# Reading a minibinder interface on a hemerythrin-like protein

The surface covered by the binder is a set of helices on a hemerythrin-like metal-binding protein from Maridesulfovibrio, where aromatic and aliphatic side chains lie among charged ones. The binder is an 84-residue minibinder. Every structure and every change in binding described here is computed, not measured.

Target sequence: MSSKTASGQPLHTGIGVIDSQHQTFFTILNKIRKKTLEGDSSDLSSFIEEIHLYTLYHFESEEIMMQKAGVPNLEEHKKIHQDFVEKVEELKLKCIVEDEDLVQDMTDTLESWFVNHILNIDKRDLEYVKNNS

Starting binder: MSSTSVEILMRLMRLLIELMKAYIENGSPGAGKDLIKDIIEDFREQIKEVLEEEYSEEESEEVEKLKKELIELLKELKKKTSKQ

Predicted complex (target, then binder):
Amino acid sequence: MSSKTASGQPLHTGIGVIDSQHQTFFTILNKIRKKTLEGDSSDLSSFIEEIHLYTLYHFESEEIMMQKAGVPNLEEHKKIHQDFVEKVEELKLKCIVEDEDLVQDMTDTLESWFVNHILNIDKRDLEYVKNNS
Amino acid sequence: MSSTSVEILMRLMRLLIELMKAYIENGSPGAGKDLIKDIIEDFREQIKEVLEEEYSEEESEEVEKLKKELIELLKELKKKTSKQ
Repeated sequence: MSSKTASGQPLHTGIGVIDSQHQTFFTILNKIRKKTLEGDSSDLSSFIEEIHLYTLYHFESEEIMMQKAGVPNLEEHKKIHQDFVEKVEELKLKCIVEDEDLVQDMTDTLESWFVNHILNIDKRDLEYVKNNS
Repeated sequence: MSSTSVEILMRLMRLLIELMKAYIENGSPGAGKDLIKDIIEDFREQIKEVLEEEYSEEESEEVEKLKKELIELLKELKKKTSKQ
């Protein structure tokens, strides 16, 4: 099924590997959300670990790309990523007990953050990458 | 290779090692069976560069440890993913 935000707004940055990573991130979140809505707590901790590690992979991929292109705001962008990683780690610890309400709040928080980050920060800096690589 | 470039490559190697270990232990329940293959493909050129680069003597010891671990995990992952 084709994927867009609930508002129908396109999230693509125009860099295929980054756009694919964004889609994979939302796929994992959507599966977590479906499991919590269905009351299925099996393997929730493994899904939470997967999203945490995928976030680290995704941010490293963006940062390497931006560093190679000489993005002027790279250090600011990396700090935004680091602050979010710390939040994900905090949420992961809270979800160790596999409380479905906490997991639901986590998925909502992560989704909202990523949508906002892609639309407002990634598009600016990845546009620079496209124009300077 | 500058020390900054080597530091970035070592950071990448450590991250990839952790991702591969997690996949071997837990799989990819959210994204599905091909997640780690996609990650490896995304970083294919950097992995090749790391494996072929020459480093200073001090950098060489730490880099060689990471290279060996990365190579062993890549072999293990190829067995796991090719059987699926």

Each candidate carries one or two binder mutations and is compared with the parent sequence, the best design up to that point.

## 1. I8L and A31N

The binder's I8, in helix 1, rests against the target's I64. Its loop residue A31 touches the target's I28 and hydrogen-bonds through its backbone to E50. How do I8L and A31N alter recognition of the target?

Predicted recognition worsens. No reliable pose emerges, so the new contacts are unknown, and either mutation could be responsible.

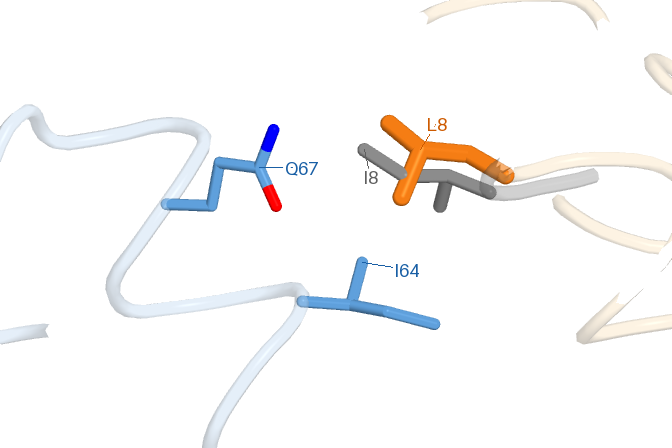
I8L near the target's I64 and Q67, overlaid on the parent's pose, with the old side chain gray, the new one orange and target residues blue. In every panel, a dashed line is a polar contact in that particular model; only those that persist from model to model count as bonds in the text.

## 2. L19W and P29I

L19, in the binder's first helix, lies against the target's L53 and Y57, while P29 in the loop meets the target's S46 and F47. Is it true that a candidate with L19W and P29I binds about as well as its parent?

No, it is predicted to bind worse, and its placement is uncertain. Tryptophan may be too bulky, or the loop may miss proline's rigidity.

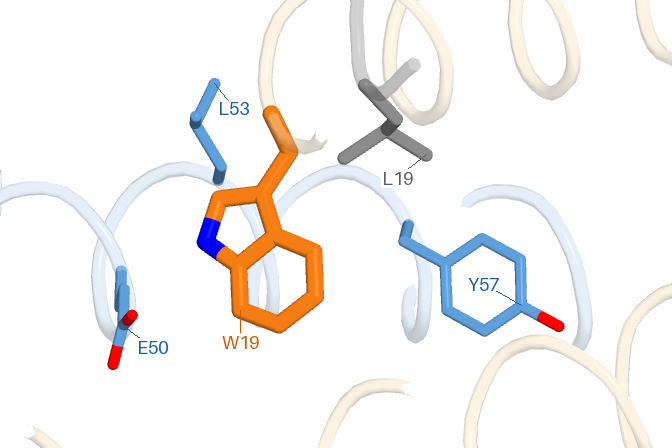
L19W with the target's E50, L53 and Y57.

## 3. A31S

This mutation adds a hydroxyl to the binder's A31, the loop residue touching the target's I28 and E50. Does A31S represent an improvement?

No, it is a predicted regression, without a dependable pose. Serine and the earlier asparagine are both more polar than alanine, which may suit the target's nonpolar I28 poorly.

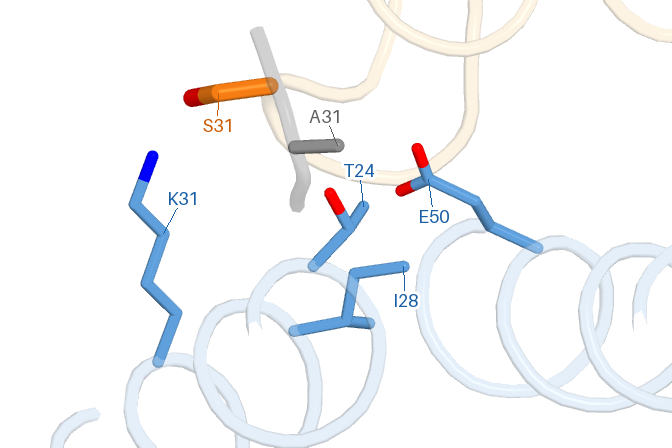
A31S overlaid on the parent's pose, near the target's T24, I28, K31 and E50.

## 4. S28E and D42I

The binder's loop residue S28 only grazes the target's E50, whereas D42 in helix 2 hydrogen-bonds to the target's Q21 and Y57. Would S28E with D42I leave it binding any differently?

Yes, more weakly, according to the prediction, which finds no convincing pose. Isoleucine cannot make aspartate's side-chain hydrogen bonds, and glutamate could repel the target's E50. Either might matter.

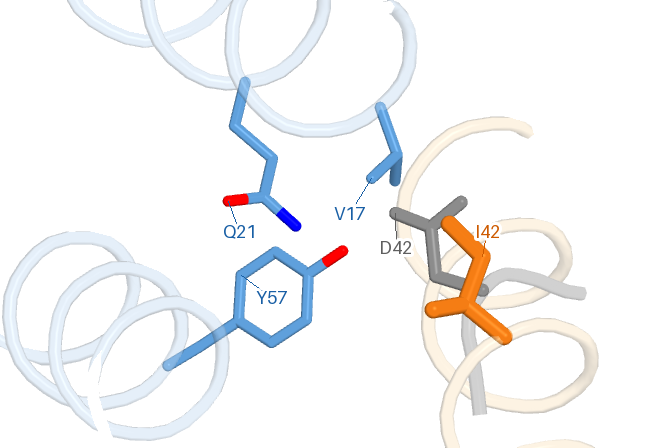
D42I overlaid on the parent's pose, near the target's V17, Q21 and Y57.

## 5. R11Y and P29K

In helix 1, the binder's R11 forms a salt bridge with the target's E60 but sits near the like-charged K78. Its P29 touches the target's S46 and F47. Could R11Y and P29K weaken the interaction?

Yes, they are expected to weaken it, and the pose is unresolved. Losing the salt bridge or loosening the loop could explain this.

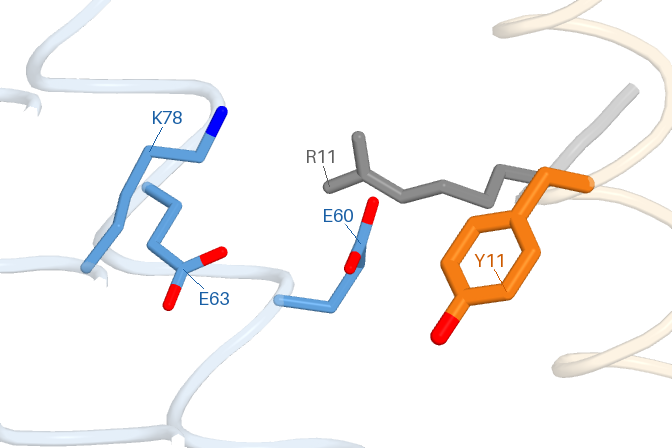
R11Y overlaid on the parent's pose, near the target's E60, E63 and K78.

## 6. A22L and N26R

Toward the end of binder helix 1, A22 just brushes the target's L53, and N26 scarcely reaches the target's S46. Do A22L and N26R reduce binding?

No, predicted binding increases greatly, and this candidate becomes the parent sequence. L22 fits against the target's S46, E49 and E50. R26 reaches the target's D43 and F47, hydrogen-bonds to S46 and forms a salt bridge with E50, although the binder's loop gives up some contacts. Longer side chains probably fill unused space, with arginine complementing an acidic patch, but neither mutation can be credited alone.

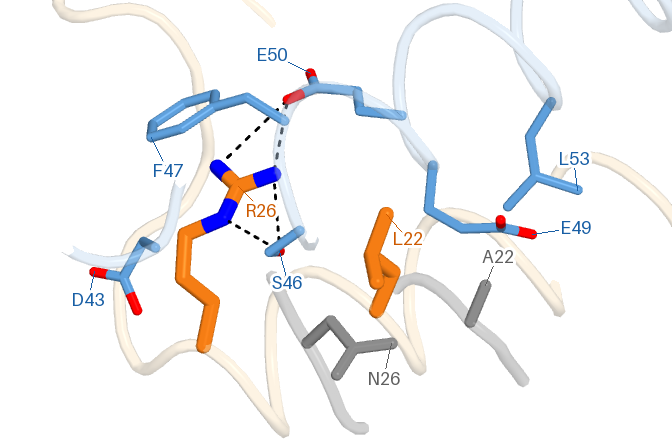
A22L and N26R with the target's D43, S46, F47, E49, E50 and L53.

## 7. L12I and G30S

The binder's L12, in helix 1, now touches the target's Y57, E60 and S61. Its loop residue G30 lightly skims the target's F47. How do L12I and G30S alter recognition?

Predicted recognition is essentially unchanged, so the parent stays. I12 keeps only the target's E60, and S30 has no lasting contact. The pose shifts, and new contacts from binder helix 2 to the target's Q21, Y54 and Y57 may offset the losses.

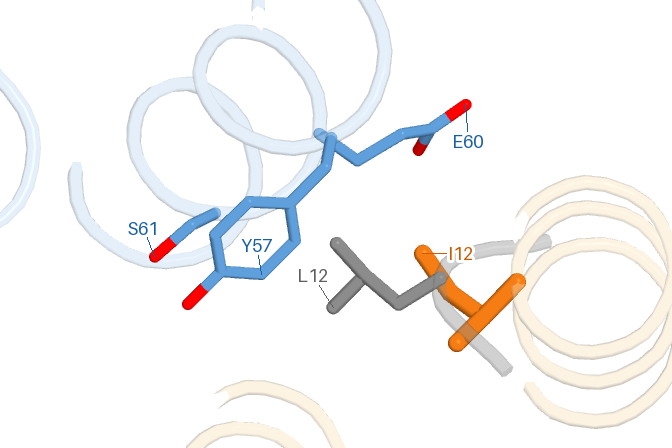
L12I with the target's Y57, E60 and S61.

## 8. L12K

Here lysine replaces the binder's leucine beside the target's Y57, E60 and S61. Is it true that the L12K candidate and its parent bind about equally?

No, the candidate is predicted to bind better and becomes the parent sequence. K12 preserves leucine's contacts and adds a hydrogen bond to the target's S61. Lysine's hydrocarbon stem can probably stand in for leucine while its positive tip suits the acidic surroundings, though no salt bridge appears.

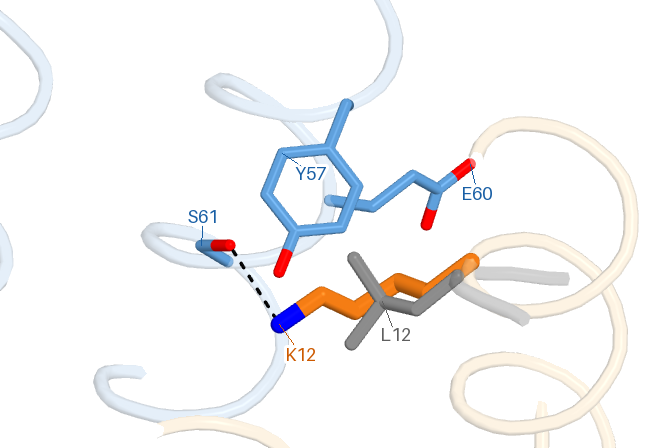
L12K with the target's Y57, E60 and S61.

## 9. K12P

The binder's K12 spans the target's Y57, E60 and S61 from within helix 1. Does K12P represent an improvement?

No, the predicted regression is large. P12 touches the target's E60 and I64 but loses Y57 and S61, and the binder's I8 and L16 also lose contacts. Proline lacks the backbone hydrogen that a helix needs, so it probably distorts this stretch.

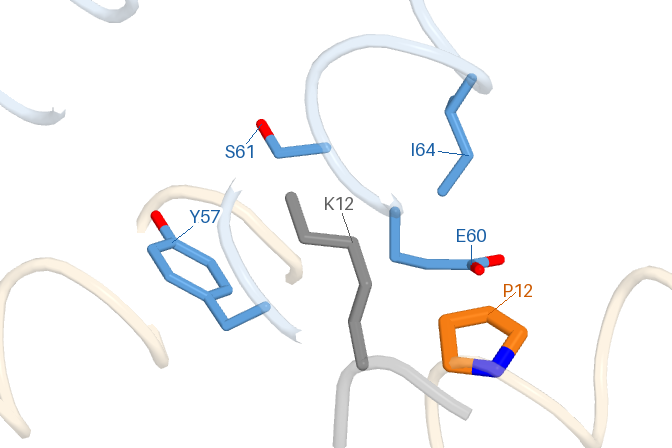
K12P with the target's Y57, E60, S61 and I64.

## 10. L19H

In the current parent, L19 of helix 1 nestles against the target's E50, L53 and Y54. Would L19H leave the binder binding any differently?

Yes, predicted binding is far weaker, with no trustworthy pose. A polar ring probably fits this largely hydrophobic spot poorly. The earlier tryptophan candidate also suggests that leucine's shape matters, although it carried a second mutation.

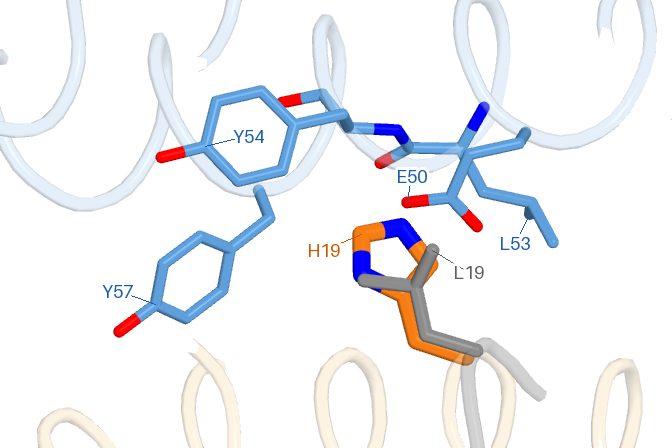
L19H with the target's E50, L53, Y54 and Y57.

## 11. K12D

The binder's K12 lies along the target's Y57 and E60 and hydrogen-bonds to S61. Could K12D weaken the interaction?

Yes, it is expected to weaken it sharply. D12 still touches the target's Y57 and E60, reaches I64 and even hydrogen-bonds to S61, so that bond alone is insufficient. A short, negative side chain beside the target's E60 is the likely problem. Farther along, the binder's R26 loses the target's D43 and F47.

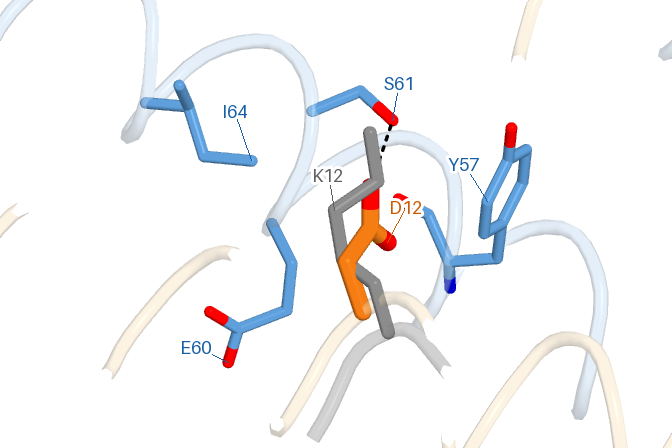
K12D with the target's Y57, E60, S61 and I64.

## 12. G30V and D42K

The binder's loop residue G30 makes only glancing contact with the target's E50, and D42 in helix 2 hydrogen-bonds to the target's Y57. Do G30V and D42K reduce binding?

Yes, predicted binding falls steeply. V30 finds no stable partner, and K42 hydrogen-bonds to the target's T24 instead. Losing the link to Y57 may be costly, or branched valine may strain the loop.

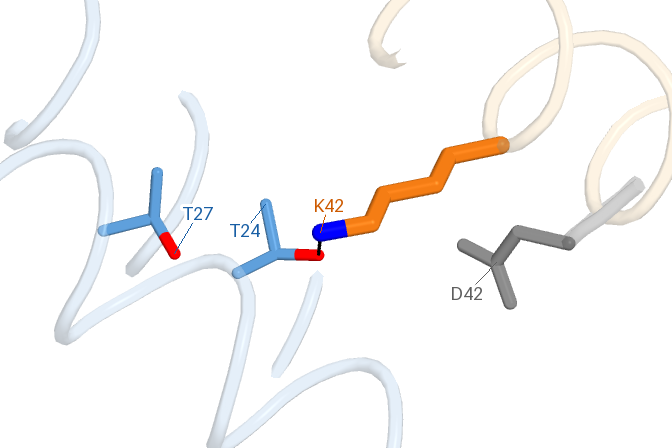
D42K near the target's T24 and T27, with the parent overlaid on the candidate's pose.

## 13. I8G and L16R

Along binder helix 1, I8 leans on the target's E60 and I64, and L16 on the target's Y57. How do I8G and L16R alter recognition?

Predicted recognition becomes much worse. R16 keeps the target's Y57 and gains a salt bridge with E60, but G8 makes no persistent contact, and the binder's K12 loses Y57 and S61. Glycine may destabilise the helix, or arginine may displace K12. An added salt bridge does not guarantee a gain.

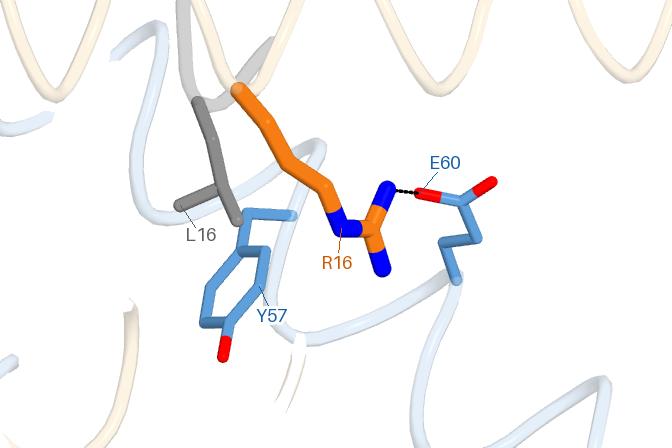
L16R with the target's Y57 and E60.

## 14. R26Q and E53P

The binder's R26, in helix 1, contacts the target's D43, S46 and F47 and forms a salt bridge with E50. Its loop residue E53 pairs with the target's K68. Is it true that R26Q with E53P leaves binding about equal?

No, the candidate is predicted to bind far worse. Q26 holds only the target's S46, hydrogen bond included, and P53 has no consistent contact. Removing charge pairs at both ends of the interface is a plausible cause, though their shares are unknown.

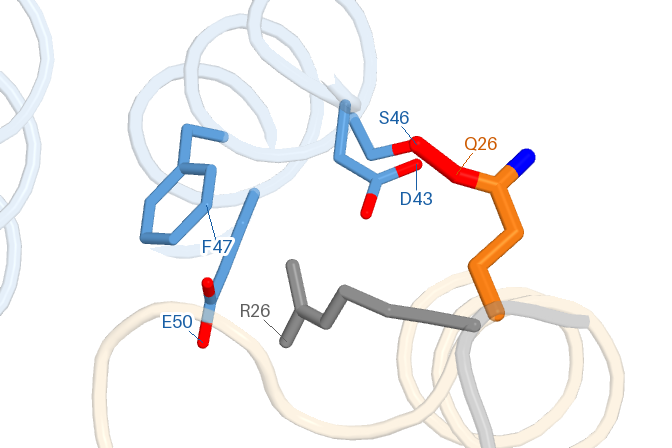
R26Q with the target's D43, S46, F47 and E50.

## 15. L15Y and L16Q

In the middle of binder helix 1, L15 meets the target's L56 and Y57, and L16 also touches Y57. Do L15Y and L16Q represent an improvement?

Yes, a predicted improvement, and this candidate becomes the parent sequence. Y15 keeps the target's L56 and Y57 and extends to E60, while Q16 stays against Y57. The binder's K12 loses its hydrogen bond to the target's S61, but helix 2 gains contacts with the target's T24 and T27. Tyrosine's broad ring may cover more surface, with glutamine suiting a partly exposed position, though neither is tested alone.

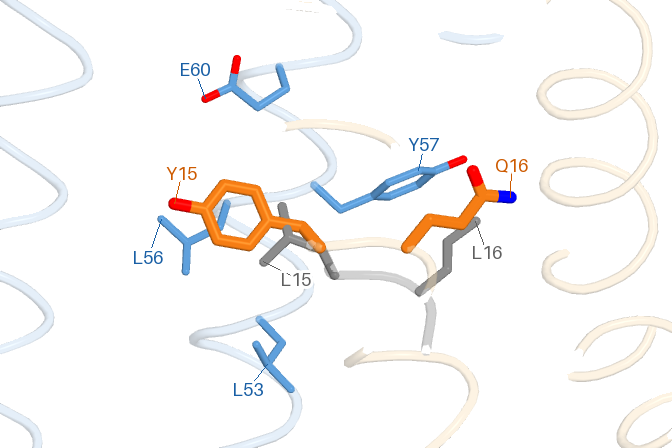
L15Y and L16Q with the target's L53, L56, Y57 and E60.

## 16. R11A and L35F

The binder's R11, in helix 1, now forms salt bridges with the target's E60 and E63, and L35 in helix 2 sits against the target's T24 and T27. Would R11A and L35F leave it binding any differently?

Yes, predicted binding is much weaker, and the binder adopts a different pose. A11 touches the target's Y57 and E60 but cannot pair charges, and F35 has no sustained contact. Lost salt bridges, an ill-fitting ring or both could be responsible.

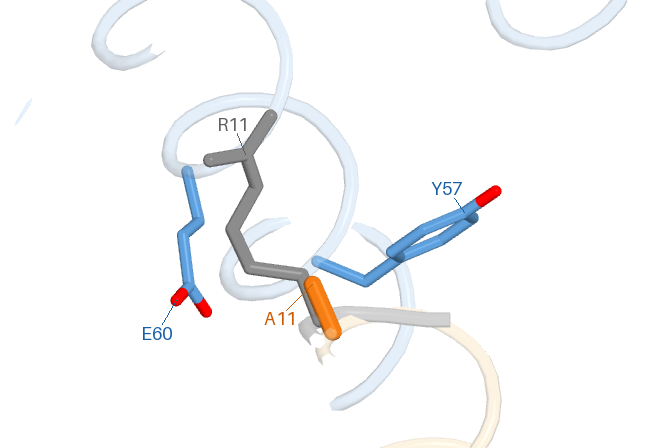
R11A near the target's Y57 and E60, with the parent overlaid on the candidate's pose.

## What this target wants from a binder

The best design is candidate 15, carrying L12K, L15Y, L16Q, A22L and N26R. It is predicted to bind far better than the starting binder, with a confidently modelled interface.

Final binder: MSSTSVEILMRKMRYQIELMKLYIERGSPGAGKDLIKDIIEDFREQIKEVLEEEYSEEESEEVEKLKKELIELLKELKKKTSKQ

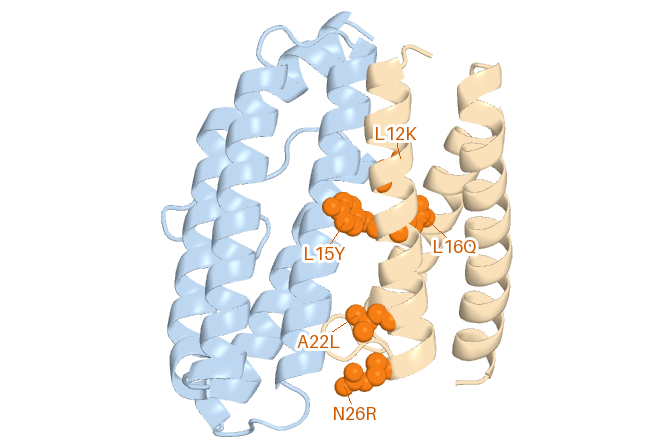
The final complex, with the target pale blue, the binder pale orange and the side chains that differ from the start as orange spheres.

The predictions favor an interface carried mainly by binder helix 1, with nonpolar bulk along its contact face: I8 against the target's I64, Y15 over L56 and Y57, and L19 and L22 around L53. Polar Q16 is accommodated beside the target's Y57. Long, positive side chains suit the acidic surroundings, with the binder's R11 pairing with the target's E60 and E63, and K12 lying over E60. The binder's R26 also belongs to the favored set, although its final model shows only the hydrogen bond to the target's S46.

Elsewhere, the predictions favor keeping the binder's compact P29, G30 and A31 loop by the target's E50, L35 against T24 and T27, D42 bonded to Q21 and Y57, and E53 paired with K68. Most of these preferences rest on paired mutations and remain tentative. The clearest things to avoid, each predicted to weaken binding alone, are proline or aspartate at binder position 12, histidine at 19 and serine at 31.